Q: The target is transcription elongation factor GreA from Clostridiaceae.

Target sequence: MKNTILTPSGVAKLEEELELRTGEKRKEITAAIKEAKGHGDLSENAEYDAAKDDEATNNDRVIKIQELLRSCTVVEDYSNDEHLGLGGEADIKFLDTDDIEKVCLVSTVETDPELMNISIESPLGMAIYKKSLGDKCIVLAPEGNYEVTIEKIY

Starting binder: RVLARFRLLLAVMGEDATMRTHVEDGFLHARFTFPPGDRELRRQIFRTAVRIAGRDATVRERIEDGRVILDVRKRVSASFLRSR

Folding the sequences together gives this model.
């Protein structure tokens, strides 16, 4: 059994999502299923199938959240002026391409592709976690190792 | 820049994700393979891939054997080809 690393804010976010998914979102999905059942043609089948897919997805997420909350290890190792920690934002330079990208290092449950909130458990995240400004970090990735430096910590 | 951003996208996908790339005929081909999350997360990943790929790129997604396969084909500049 693998213990997922969470922050107190990560736990709070999961608890909030659980409340939403077992409350309002479940009610919305149930209503959509009921409405789709009221139709009697091919259109109904498509709506019903979509609604049932949403139900399955929601239920799977509820189970996953409950599992995470049951088995997590809560860590308060936050970022500061001296090192990059959980919740920290940094400019990362990819040494093989000289590109610089801004990232935020978060627990796996807090990842966000739109904001580039990357997982502490990813190869990149593990490489830069607890590292300091200017440190050269080796990313041990299955697609090939590469090096990055922390150019700025916010 | 594109490669760095693909590495960031992979980092959002977690441990069970892989990426393979190659360059052929002036195009960068990237294939991401990852387990499906909920529908919302999958949609966010797709939208982000489209945003990263930008103009002159194709992004396609399918599910095969219970895993999401996200293929990106992007035309790259002569500068990218020389540097890589």
């Amino acid at each position: 059994m693998k213990n997922t690393i969470l922050t107190p804010s990560g736990v709070a976010k999961l608890e909030e999502e659980l409340e939403l998914r077992t409350g309002e979102k479940r009610k919305e999905i149930t209503a959509a299923i009921k409405e789709a059942k009221g139709h009697g043609d091919l259109s109904e089948n498509a709506e019903y199938d979509a609604a049932k897919d949403d139900e399955a997805t929601n239920n799977d997420r509820v189970i996953k959240i409950q599992e995470l909350l049951r088995s997590c290890t809560v860590v308060e190792d936050y970022s500061n002026d001296e090192h990059l920690g959980l919740g920290g934002e940094a400019d990362i330079k990819f040494l093989d391409t000289d590109d610089i990208e801004k990232v935020c290092l978060v627990s796996t449950v807090e990842t966000d592709p739109e904001l580039m909130n990357i997982s502490i458990e990813s190869p990149l995240g593990m490489a830069i976690y607890k590292k300091s400004l200017g440190d050269k970090c080796i990313v041990l990735a299955p697609e090939g190792n590469y090096e990055v430096t922390i150019e700025k910590i916010y | 820049r594109v490669l760095a951003r693909f590495r960031l996208l992979l980092a959002v996908m977690g441990e069970d994700a892989t990426m393979r790339t190659h360059v052929e005929d002036g195009f960068l081909h990237a294939r991401f393979t990852f387990p499906p999350g909920d529908r919302e997360l999958r949609r966010q990943i797709f939208r982000t891939a489209v945003r990263i790929a930008g103009r002159d790129a194709t992004v396609r997604e399918r599910i095969e054997d219970g895993r999401v396969i996200l293929d990106v084909r992007k035309r790259v500049s002569a500068s990218f080809l020389r540097s890589r």

A: Every structure and effect described here is a prediction, and none comes from a binding measurement.

Q: What do the binder mutations Q44A and T48V, both in helix 2, do?

A: Computed binding goes up, and this variant becomes the running best. A44 keeps the contact with target P113, V48 extends from P113 to E114, and binder R51 gains a salt bridge to E114. Nonpolar side chains may suit the proline ring, though neither mutation is tested alone.

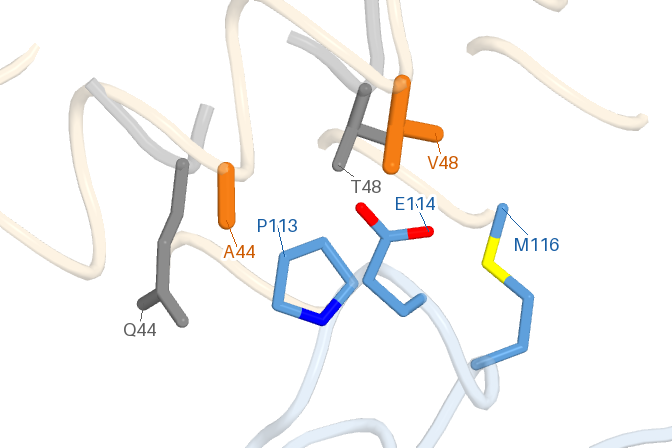
Q44A and T48V near target P113, E114 and M116, with old side chains gray, new ones orange and target residues blue. Each close-up shows one of several predicted models, with close polar atoms joined by dashes; a bond that most other predictions lack is treated as absent in the text.

Q: What about L8V in helix 1, with E15P in the following loop?

A: The pair is predicted to be helpful and is carried forward. V8 touches the same target residues as leucine: F94, E101, V103 and M116. P15 trades a salt bridge with target K2 for contact with E121. A closer fit or a stiffer loop could be responsible.

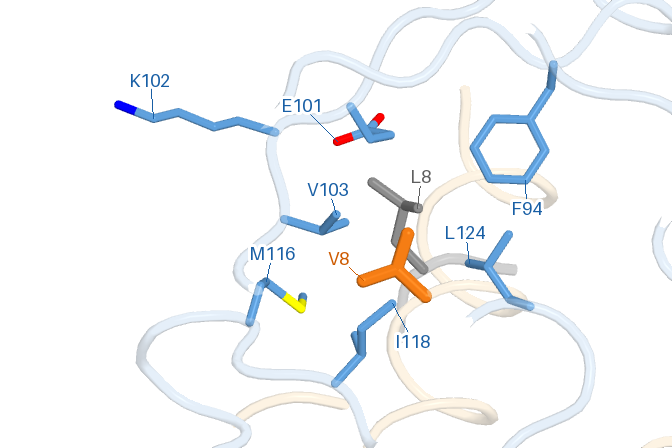
L8V among target F94, E101, V103 and M116.

Q: And F6L with I45N?

A: This variant is a poorer predicted binder and is dropped. Position 6 stays off the target. I45 rests against target P113, whereas asparagine only grazes it, and binder A44 loses that contact too. Binder I52 reaches target M116, but the proline probably needs a nonpolar partner at 45.

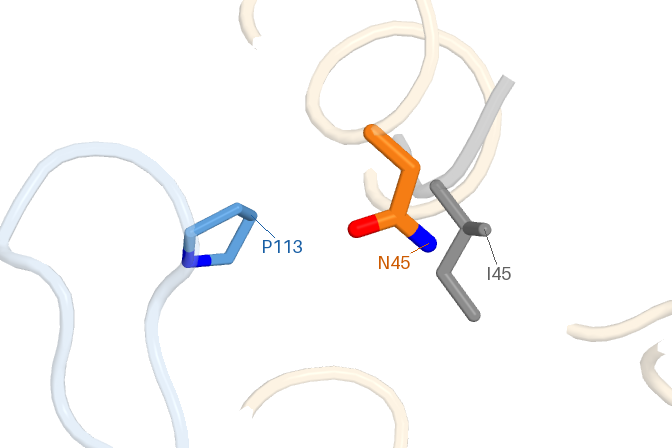
I45N beside target P113.

Q: How do A4E, F6L and R42E fare?

A: They are predicted to be harmless, with no clear gain, so the running best stays. E4 adds contact with target E101 and a hydrogen bond to T97, but its charge lies near D99, perhaps cancelling the benefit. Positions 6 and 42 make no lasting target contact.

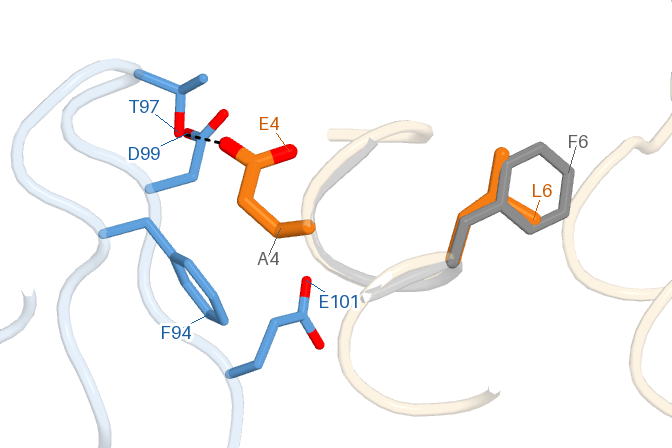
A4E and F6L, with target F94, T97, D99 and E101.

Q: What happens with V8I, R47Y and R51Q?

A: Computed binding goes down, and the variant is set aside. I8 keeps valine's partners, but both helix 2 arginines give up their salt bridges to target E114. Y47 merely brushes it, and Q51 has no stable contact. Losing that charge pairing is the likeliest cause.

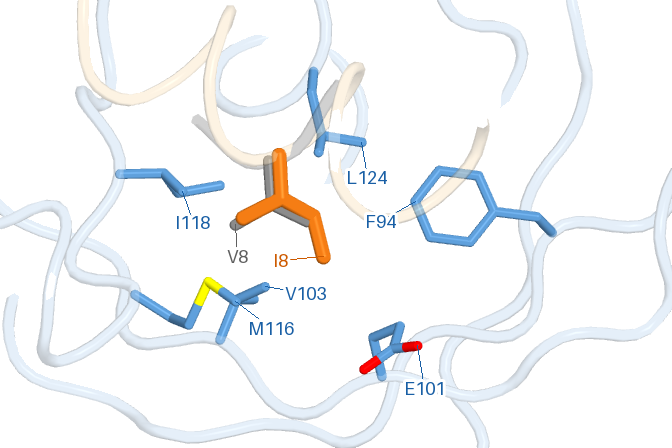
V8I among target F94, E101, V103 and M116.

Q: Suppose the mutations are R7L, L41I and I52M?

A: The predicted effect is strongly negative, so none is kept. L7 still lies against target F94 and Y146 but cannot form arginine's salt bridge to D96. I41 nearly loses target P113, while binder R1 loses its salt bridge to E101 and V12 its backbone hydrogen bond to T111. New contacts, including M52 against target M116, apparently cannot compensate.

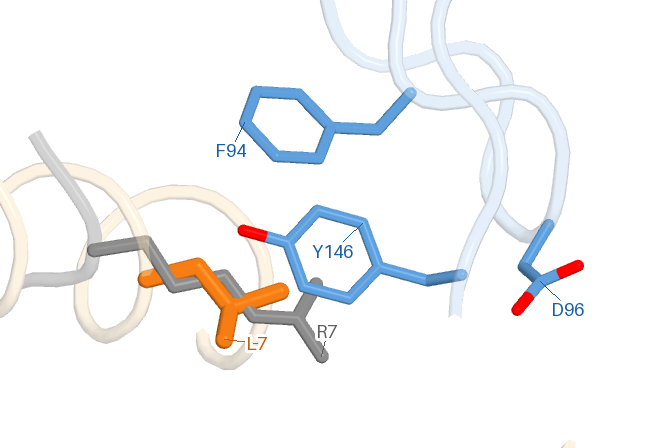
R7L beside target F94, D96 and Y146.

Q: What comes of R39E, E40Q and V48A?

A: Computed binding is about level, leaving the running best in place. Position 39 swaps a salt bridge with target D53 for bridges with R21 and K25, and Q40 loses a faint contact with K25. A48 keeps target P113 but not E114, while binder R51 gains a hydrogen bond to the P113 backbone. These exchanges may balance out.

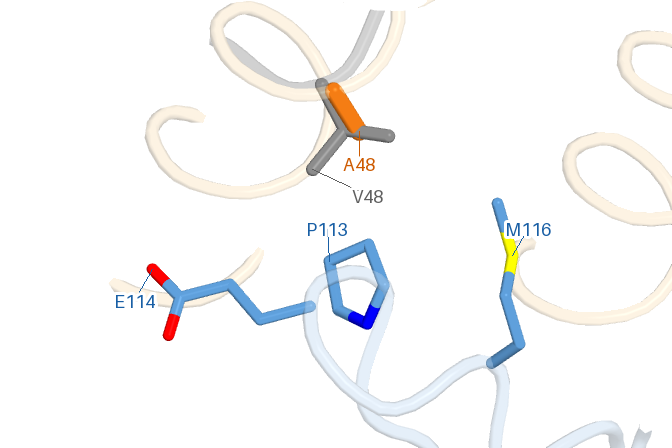
V48A near target P113, E114 and M116.

Q: How about M19R in strand 1, together with A44F?

A: The variant underperforms badly in silico and is discarded. It cannot be placed reliably on the target, so its contacts are unknown. In the running best, M19 skims target E143 and A44 sits against P113. A large ring at 44 might crowd that loop, but M19R could also be responsible.

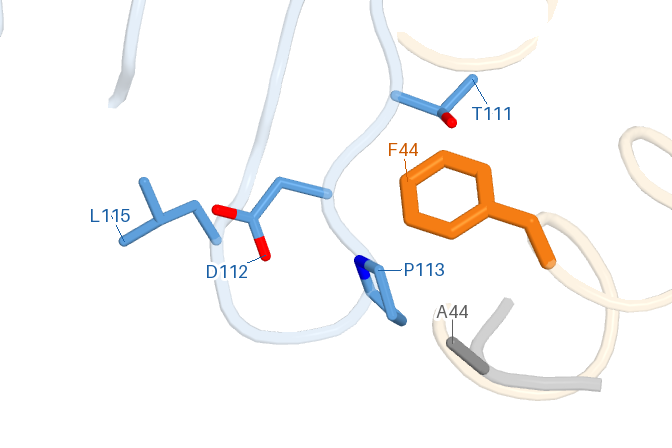
A44F beside target T111, D112, P113 and L115.

Q: And A4G with P15V?

A: The predicted effect is neutral, and neither is adopted. G4 gives up alanine's packing against target F94 and D99 but makes a backbone hydrogen bond to D99. V15 meets target E121 as proline does, while binder V12 loses its hydrogen bond to T111. Proline seems dispensable at 15.

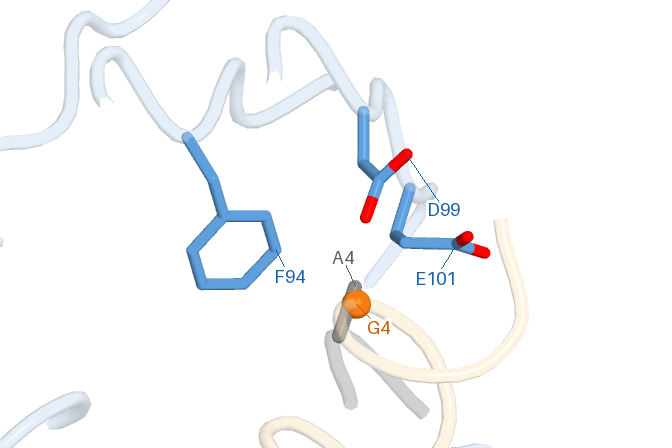
A4G near target F94, D99 and E101.

Q: What do L9W and A11R do in helix 1?

A: They are predicted to be very harmful and are dropped, with no dependable model of the complex. L9 lies at the edge of target P113. A11 nestles against target I118 and L124, and its backbone hydrogen-bonds to that of S119. Such a close approach probably leaves little room for arginine, though tryptophan may contribute.

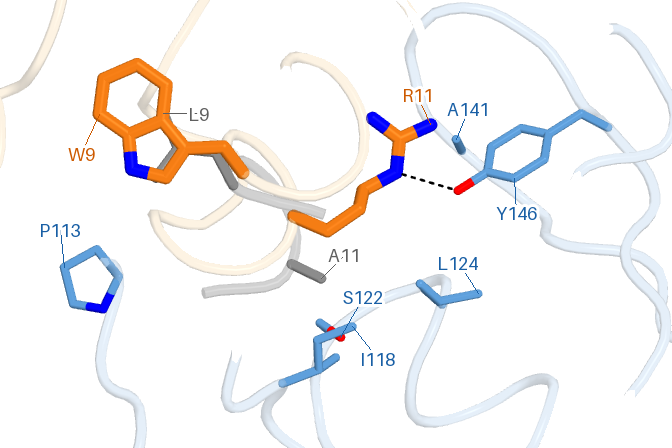
A11R and L9W, with target P113, I118, L124 and Y146.

Q: What about A4S and V12H?

A: Computed binding goes down sharply, so the running best stands. S4 gains hydrogen bonds to target D99 and E101. H12 bonds to target N117 but loses valine's contact with I118 and its backbone bond to T111. Binder V8 also loses target F94, and A11 loses S119 and L124. The larger histidine plausibly unseats helix 1.

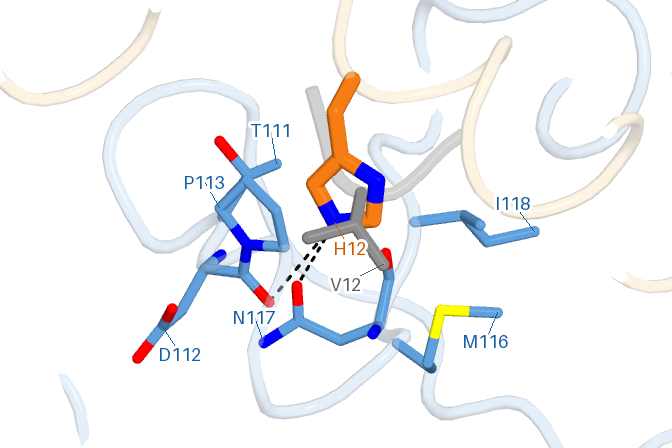
V12H among target T111, P113, N117 and I118.

Q: How does L10K with A44I turn out?

A: It is a far poorer predicted binder and is not kept. The prediction settles on no trustworthy arrangement. Beforehand, L10 lightly touches target E143 and A44 meets P113. A branched side chain may fit poorly at 44, or lysine may disturb helix 1.

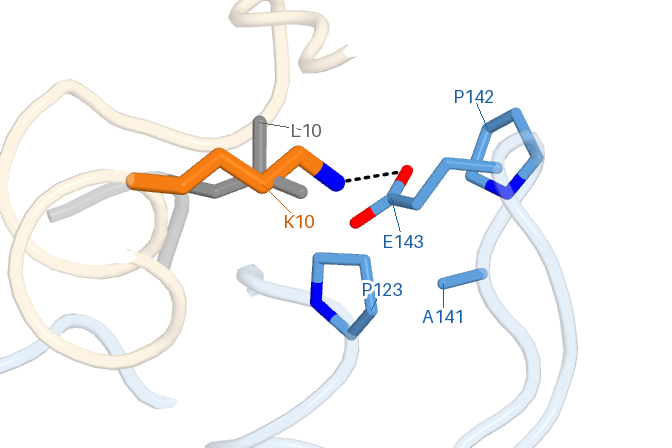
L10K near target P123, A141, P142 and E143.

Q: What of A4E, F34Y and R42E?

A: This variant outperforms the running best in silico and replaces it. E4 hydrogen-bonds to target T97 while lying near the like charges of D96 and D99. Y34, in strand 2, and E42 stay off the target. Since A4E and R42E were neutral alongside F6L, the difference may come from adding Y34 or keeping F6. The contacts do not explain it.

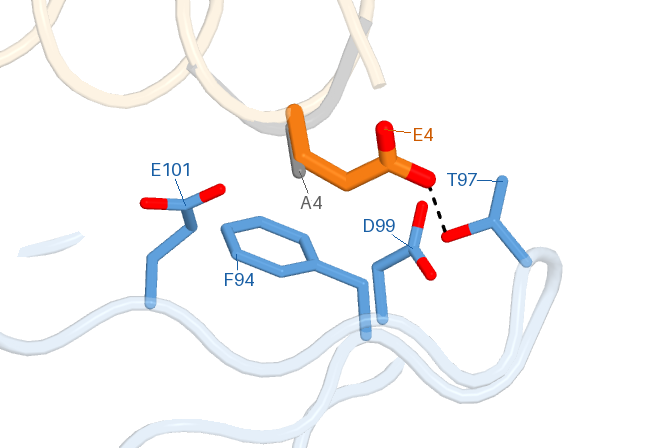
A4E beside target F94, T97, D99 and E101.

Q: And R1M with L41F?

A: The predicted effect is positive, and both join the running best. R1 is by now only loosely near target D99 and E101, whereas M1 lies against T97 and makes a backbone hydrogen bond to D99. F41 covers target T111 as well as P113. Binder V12 gains target M116, and E4 shifts from T97 toward E101. Broader packing at either mutated site could explain the gain.

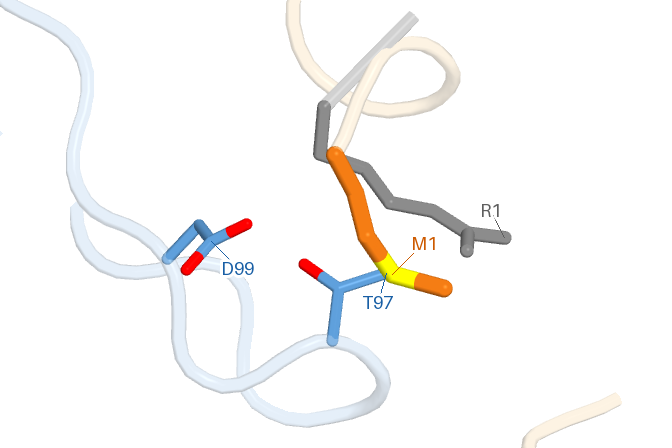
R1M beside target T97 and D99.

Q: What do L3V and A44D change?

A: Computed binding hardly moves, and they are not carried forward. V3 loses a marginal contact with target T97. D44 still touches target P113, despite the like charge of E114 nearby. Position 44 therefore seems able to take a short polar side chain.

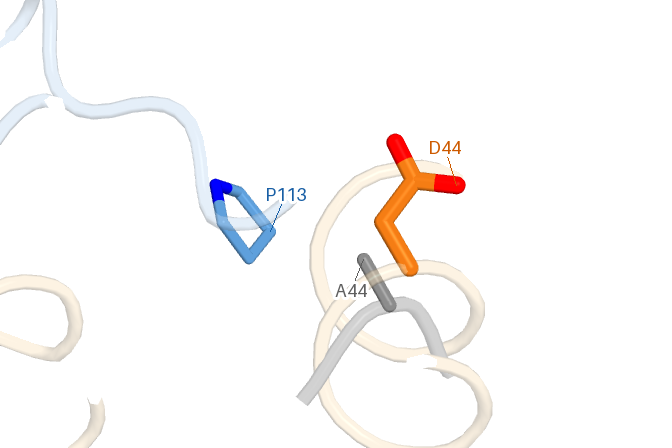
A44D beside target P113.

Q: What happens with E4A and V48A?

A: The pair is predicted to be harmless but no improvement, so the running best is unchanged. A4 keeps target F94 and D99, shedding both the E101 contact and the nearby like charges. A48 loses target E114, while binder R51 bonds to the P113 backbone and I52 meets M116. Neither larger side chain appears essential.

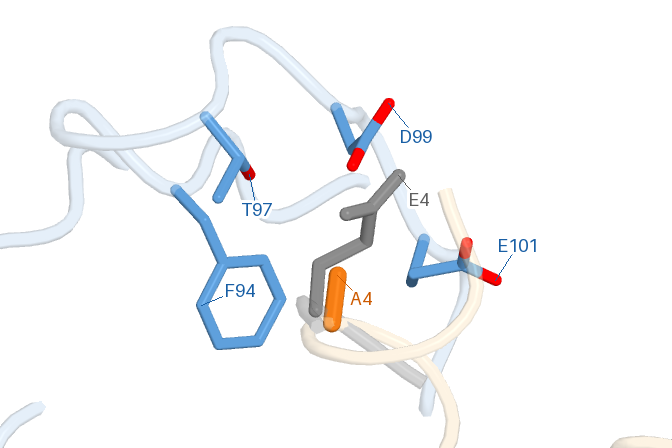
E4A near target F94, T97, D99 and E101.

Q: Which design is best overall?

A: The one carrying R1M, A4E, L8V, E15P, F34Y, L41F, R42E, Q44A and T48V. It is a far better predicted binder than the start, with a confidently modelled interface.

Final binder: MVLERFRVLLAVMGPDATMRTHVEDGFLHARFTYPPGDREFERAIFRVAVRIAGRDATVRERIEDGRVILDVRKRVSASFLRSR

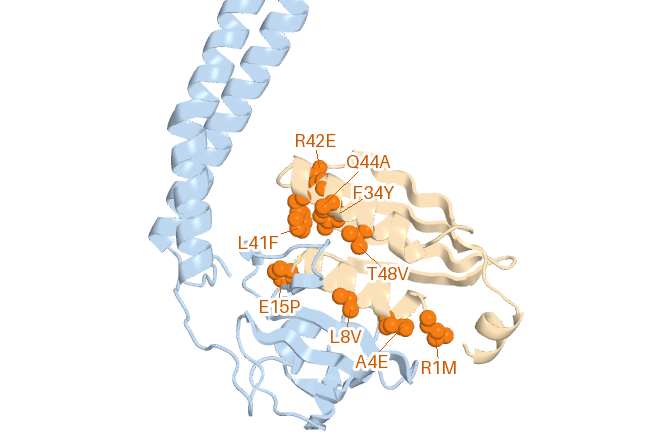
The final complex, with the target pale blue, the binder pale orange and side chains that differ from the start as orange spheres.

Q: What does this target want from a binder?

A: The predictions favor compact nonpolar side chains on helix 1: V8 against target F94, V103 and M116, A11 against I118 and L124, and V12 against P113 and I118. On helix 2, they favor nonpolar cover for target P113 from F41, I45 and valine or alanine at 48, with a short side chain at 44. Arginines meet the surrounding target acids: R5 pairs with E101, R7 with D96, and R47 and R51 with E114. Positions 4 and 15 look more tolerant.

The predictions disfavor removing the arginines at 7, 47 and 51, making 45 polar, or putting large side chains at 11 and 12 or bulky nonpolar ones at 44. Each warning is an inference from mutations made in combination.